Changing a nanobody against a YegP family protein

The target is a YegP family protein from a Flavobacteriales bacterium.

Target sequence: MSTFELFRDTNNDLCFQLKTASGKVLLTSEGFESKAEAEEAIERAVSLAPEARSYERSRSEEGHGFTLQSYDGEIVATGELFATTGERDKAIEAVKDNAEEAEVVGYDR

Starting nanobody, numbered sequentially along its chain: QVQLVESGGGSVQPGESLRLSCQASGRFDEIHSLAWYRQAPGKQRELVARISRSGSKEYGDSAWGRFTISRDNTRNTVYLQMTSLNVEDTAVYYCNGEERPDENPGRIERYWGRGTQVTVSS

All structures and outcomes here are computed rather than measured, reflecting how a prediction model rates each variant's interface.

Problem 1. In the binder's CDR3 loop, Glu98 has no steady contact, while Arg110 hydrogen-bonds to the backbone of target Asp72 and Gly73. What do E98N and R110V do?

Solution. They are predicted to be advantageous and become the baseline, the best design so far, on which the next step builds. Val110 rests against target Gly73 and Glu74, which Asn98 grazes. Removing an acid near target Glu74 may help, but neither change is isolated.

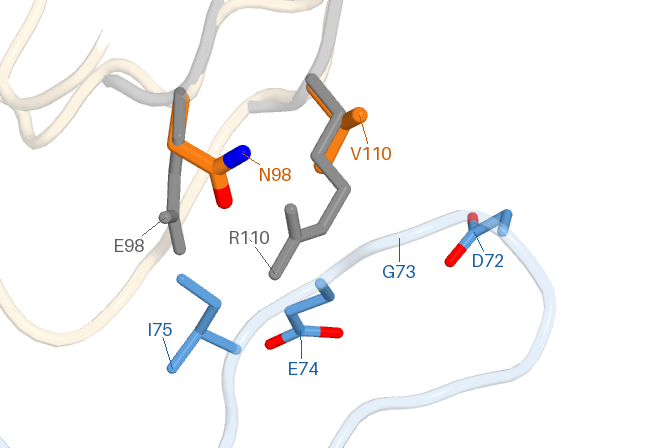
E98N and R110V near target Asp72 to Ile75, with the old binder laid onto the new pose, old side chains gray, new ones orange and target residues blue. These views use one predicted model apiece and draw its polar contacts as dashes; the discussion ignores those that don't recur across predictions.

Problem 2. Binder Asn98 grazes target Gly73 to Ile75, and binder Arg100 leans on target Glu30. How do N98H and R100P fare?

Solution. The calculation strongly disfavors them. His98 hydrogen-bonds to the backbone of target Gly73, but Pro100 has no steady partner. Proline may distort the loop, or histidine may fit poorly.

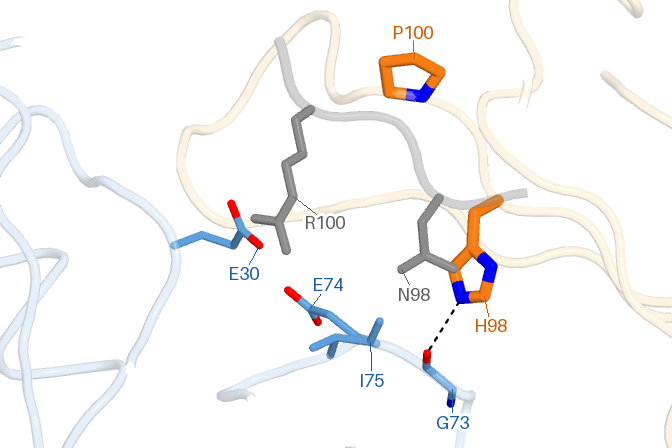
N98H and R100P near target Glu30 and Gly73 to Ile75.

Problem 3. Binder Gly106 shares a backbone hydrogen bond with target Gly31, and binder Ile108 sits against target Glu74. What follows from G106R and I108F?

Solution. They are expected to reduce affinity. Arg106 gains a salt bridge to target Glu37, while Phe108 only brushes target Glu74 and Ile75. Looser packing and the lost backbone bond may outweigh the bridge.

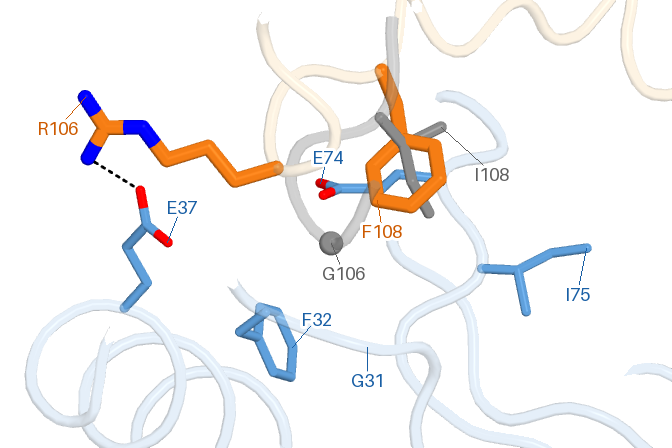
G106R and I108F near target Gly31, Glu37 and Glu74.

Problem 4. In CDR2, Glu58 hydrogen-bonds to target Ser58, while CDR3's Glu109 has no steady contact. What about E58Y and E109T?

Solution. The calculation favors the pair, which joins the baseline. Tyr58 lies against target Ser60, and Thr109 remains without a partner. The ring's packing may help, as may shedding negative charge against an acidic target.

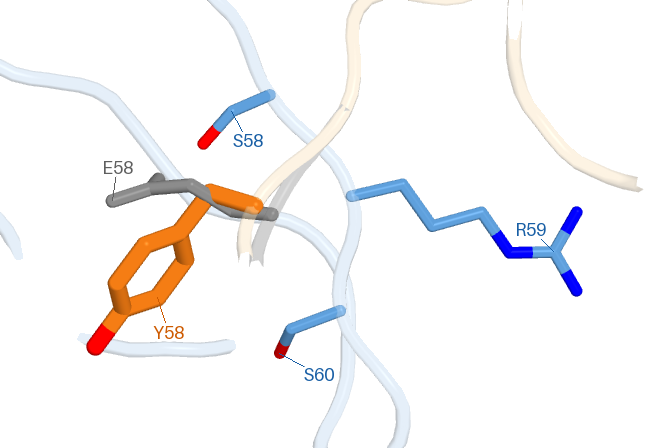
E58Y beside target Ser58, Arg59 and Ser60.

Problem 5. CDR2's Arg50 forms a salt bridge with target Glu56, and binder Arg100 contacts target Glu30. How do R50L and R100W compare?

Solution. This variant is far less likely to bind, by the model. Trp100 engages target Gly31 and Phe32, but target Glu56 loses both the bridge and its hydrogen bond from binder Tyr37, probably the greater cost.

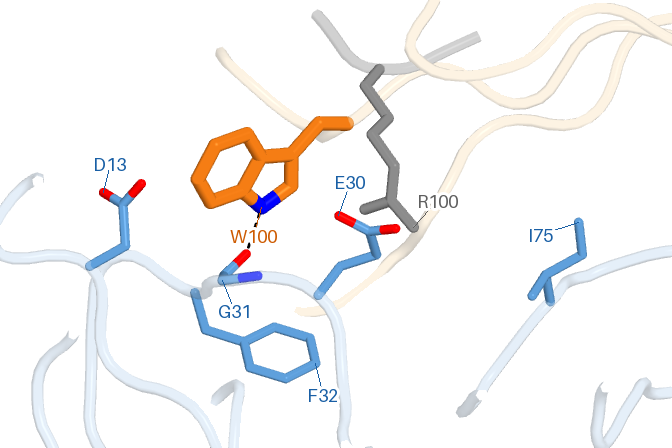
R100W near target Glu30, Gly31 and Phe32.

Problem 6. CDR2's Tyr59 pairs backbone to backbone with target Arg59, and CDR3's Pro105 skims target Gly31. What do Y59D and P105L bring?

Solution. They are predicted to be very damaging. The backbone pairing survives and Leu105 meets target Phe32 and Glu33, but binder Asn104 loses its hydrogen bond to target Glu37. Added negative charge or a reshaped loop could be responsible.

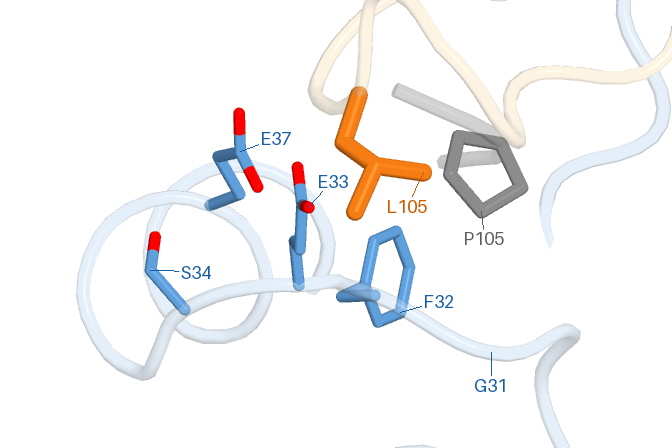
P105L near target Phe32, Glu33 and Glu37, with the old binder laid onto the new pose.

Problem 7. Binder Arg50 bridges to target Glu56. What happens with R50T alone?

Solution. Affinity is expected to fall sharply. Thr50 makes no steady contact, and binder Tyr37 again lets go of target Glu56. This single change suggests that arginine's reach and charge hold the cluster together.

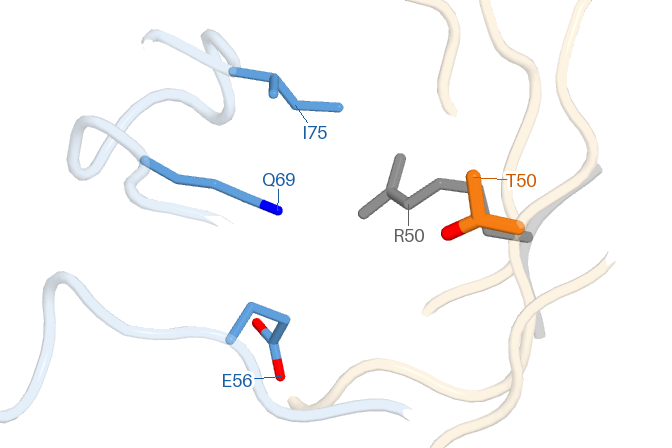
R50T near target Glu56, Gln69 and Ile75.

Problem 8. Binder Tyr58 touches target Ser60, and binder Tyr59 pairs with the backbone of target Arg59. How do Y58H and Y59W fare?

Solution. They are predicted to be tolerated, with no clear gain, so the baseline stays. Both new rings contact target Ser60 and the backbone bond persists, suggesting room for other aromatics here.

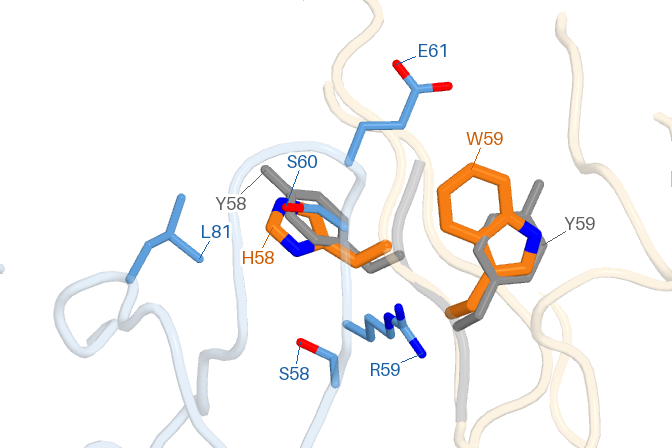
Y58H and Y59W beside target Ser58 to Glu61.

Problem 9. Binder Tyr59 bonds to the backbone of target Arg59, while binder Gly106 now only brushes target Gly31 and Phe32. What of Y59R and G106N?

Solution. They are heavily disfavored by the calculation. The model cannot place the binder reliably, so contacts offer no explanation.

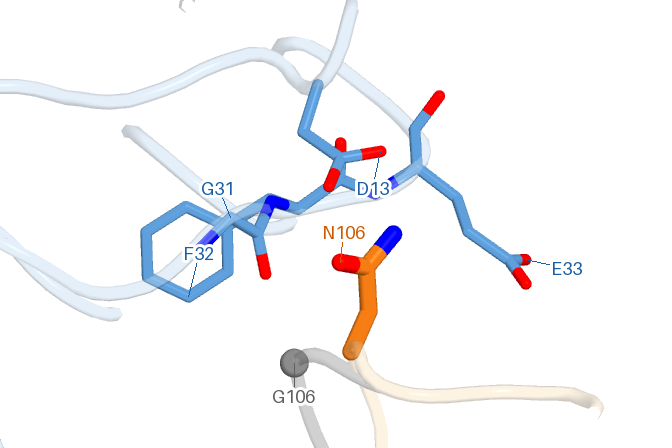
G106N with target Gly31, Phe32 and Glu33.

Problem 10. Binder Asn98 lightly touches target Gly73 to Ile75, and binder Asn104 hydrogen-bonds to target Glu37. What do N98M and N104Y do?

Solution. The model makes binding much less likely. Met98 settles against target Ile75, but Tyr104 finds no steady partner. Losing either small polar side chain could be the cause.

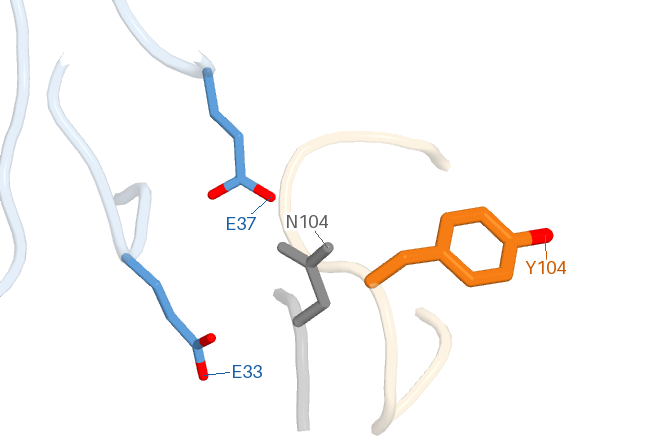
N104Y near target Glu33 and Glu37.

Problem 11. Binder Asn98 skims target Gly73 to Ile75, and binder Glu103 skims target Glu33. How do N98I and E103G compare?

Solution. A large loss of affinity is predicted. Both new residues make only faint contact, and binder Val110 slips off target Gly73. Branching at 98 or added flexibility at 103 may unsettle the loop.

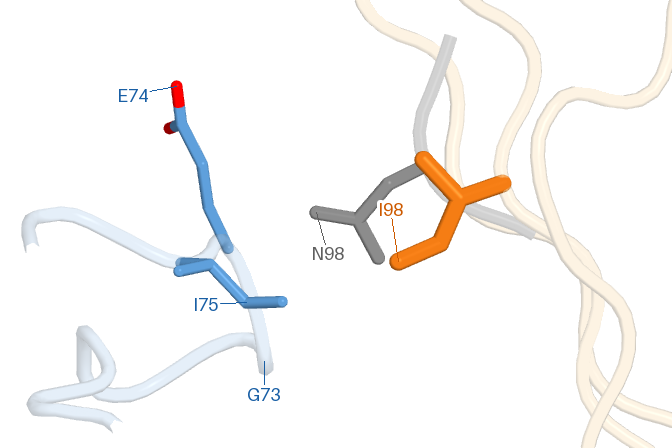
N98I near target Gly73, Glu74 and Ile75.

Problem 12. With binder Asn98 again grazing target Gly73 to Ile75, what does N98I do alone?

Solution. It is predicted to be severely damaging by itself. Ile98 presses on target Ile75, yet binder Val110 again leaves target Gly73. This target loop's exposed backbone probably suits a compact amide better than a hydrocarbon.

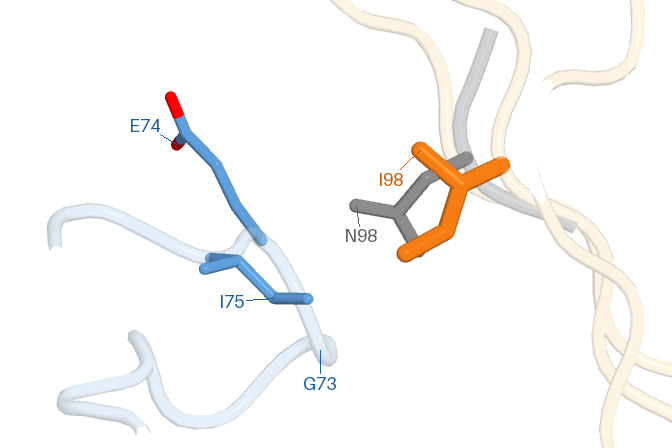
N98I beside target Gly73 to Ile75.

Problem 13. Binder Arg50 pairs with target Glu56, and binder Gly106 brushes target Gly31 and Phe32. What follows from R50V and G106S?

Solution. The calculation strongly disfavors them and yields no dependable arrangement of the complex. Step 7 makes the loss of arginine a plausible cause.

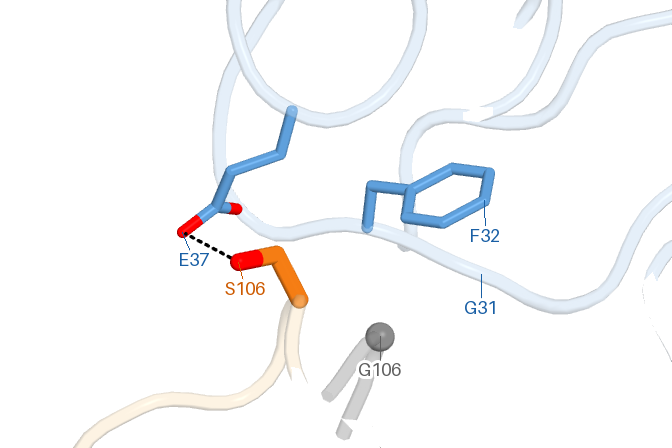
G106S with target Gly31, Phe32 and Glu37.

Problem 14. CDR2's Lys57 just reaches target Arg59 and Ser60, and binder Asn104 hydrogen-bonds to target Glu37. What about K57L and N104Y?

Solution. They are expected to reduce affinity. Leu57 stays equally peripheral, while Tyr104 trades the hydrogen bond for a glancing contact with target Glu33, which may explain the decline.

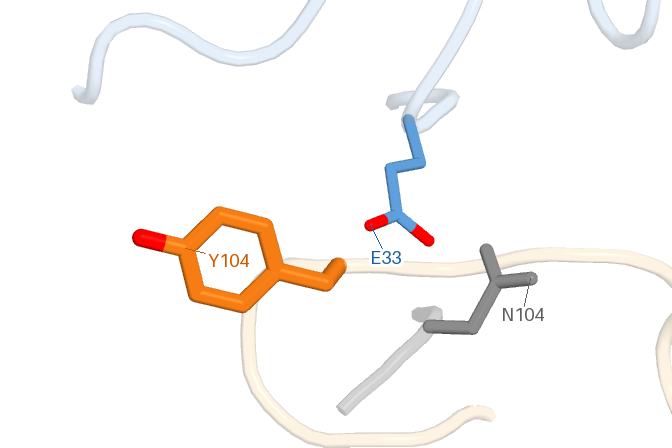
N104Y near target Glu33, with the old binder laid onto the new pose.

Problem 15. Binder Pro105 makes faint contact with target Gly31. What does P105T do?

Solution. It is expected to enhance affinity and enters the baseline. Thr105's backbone hydrogen-bonds to target Glu37, replacing the bond from binder Asn104, and binder His32 and Pro101 meet target Glu30. The likely reason is that threonine has the backbone NH that proline lacks, a natural donor for a carboxylate.

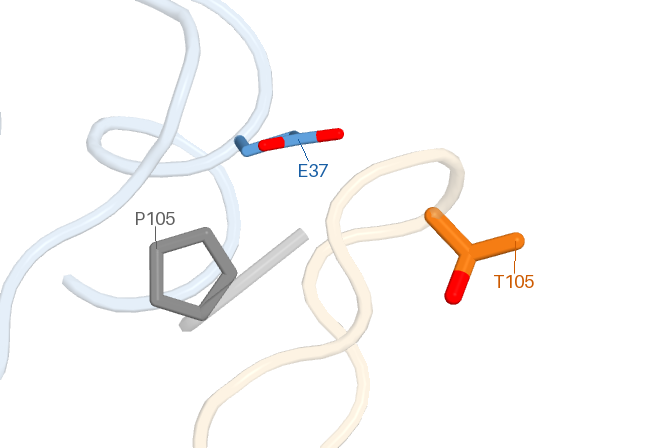
P105T beside target Glu37, with the old binder laid onto the new pose.

Problem 16. Binder Arg50 bridges to target Glu56 and now also rests on target Ile75, while binder Ile108 contacts target Glu74. How do R50M and I108L fare?

Solution. Binding becomes far less likely, by the model. Met50 and Leu108 preserve the packing, but the salt bridge disappears, as do the hydrogen bonds from binder Tyr37 to target Glu56 and binder Thr105 to target Glu37. Length without charge appears insufficient at 50.

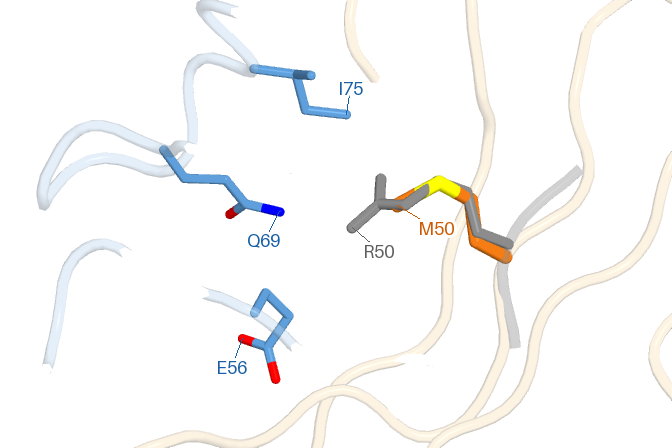
R50M near target Glu56, Gln69 and Ile75.

Problem 17. Binder Arg50 engages target Glu56 and Ile75, and binder Val110 lies against target Gly73 and Glu74. What do R50N and V110H bring?

Solution. They are predicted to be highly damaging. The modelled placement is too uncertain to interpret, though the outcome matches earlier replacements of Arg50.

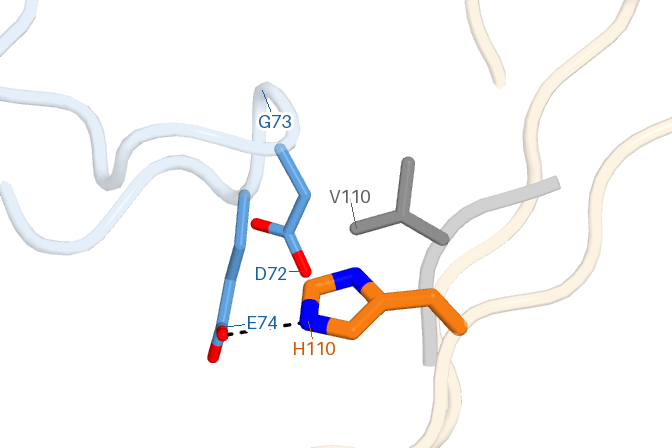
V110H with target Asp72, Gly73 and Glu74.

Problem 18. Binder Arg50 contacts target Glu56 and Ile75, and binder Tyr58 contacts target Ser60. What happens with R50L and Y58F?

Solution. The calculation disfavors them. Phe58 keeps the ring contact, and binder Leu47's backbone gains a bond to target Glu56. However, the salt bridge goes, binder Tyr37 turns to target Gln69, and binder Thr105 releases target Glu37. The missing arginine is the likelier cause.

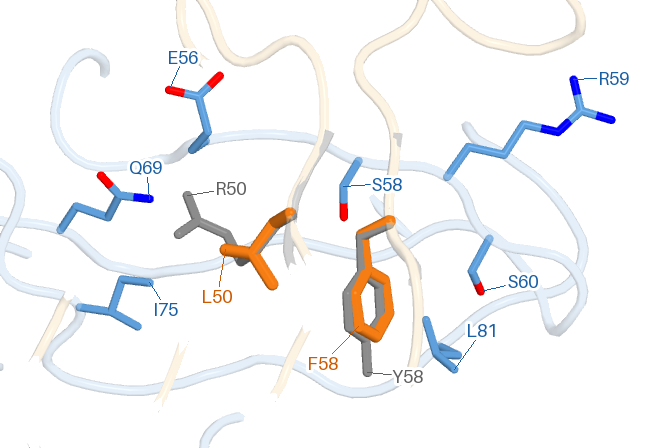
R50L and Y58F near target Glu56, Ser60, Gln69 and Ile75.

The best design is the baseline from step 15, carrying E58Y, E98N, P105T, E109T and R110V. By the model, it is far more likely to bind than the start, and its interface is confidently predicted.

Final sequence: QVQLVESGGGSVQPGESLRLSCQASGRFDEIHSLAWYRQAPGKQRELVARISRSGSKYYGDSAWGRFTISRDNTRNTVYLQMTSLNVEDTAVYYCNGNERPDENTGRITVYWGRGTQVTVSS

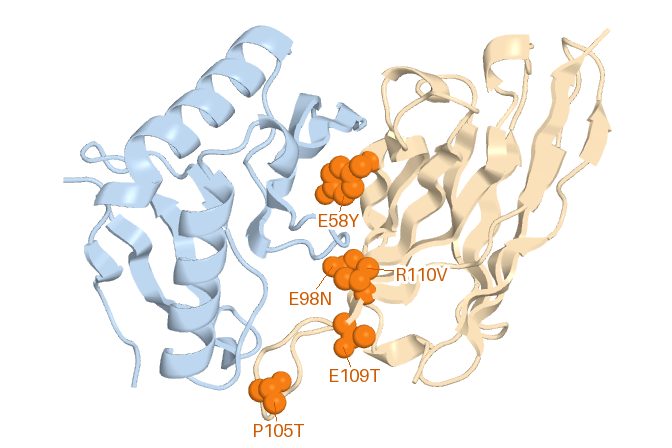
The final complex, with the target pale blue, the binder pale orange and side chains that differ from the start as orange spheres.

The predictions favor a binder that complements this target's acids and exposed backbone. Keep the long, positive Arg50, which grips target Glu56 alongside the binder's framework residues Tyr37 and Leu47. Keep the small, polar Asn98, which in the final model hydrogen-bonds to the backbone of target Gly73 and Ile75. At binder position 105, threonine is preferred to proline, with the backbones of Thr105 and Gly106 both bonding to target Glu37.

On the weaker evidence of paired changes, the predictions also favor aromatic rings at binder positions 58 and 59, beside target Arg59 and Ser60, and aliphatic side chains at 108 and 110, against target Glu74. They argue against replacing Arg50 or putting larger or hydrophobic residues at 98 and, less certainly, against charge at 59 or extra bulk at 104 and 106, even where such changes add a contact.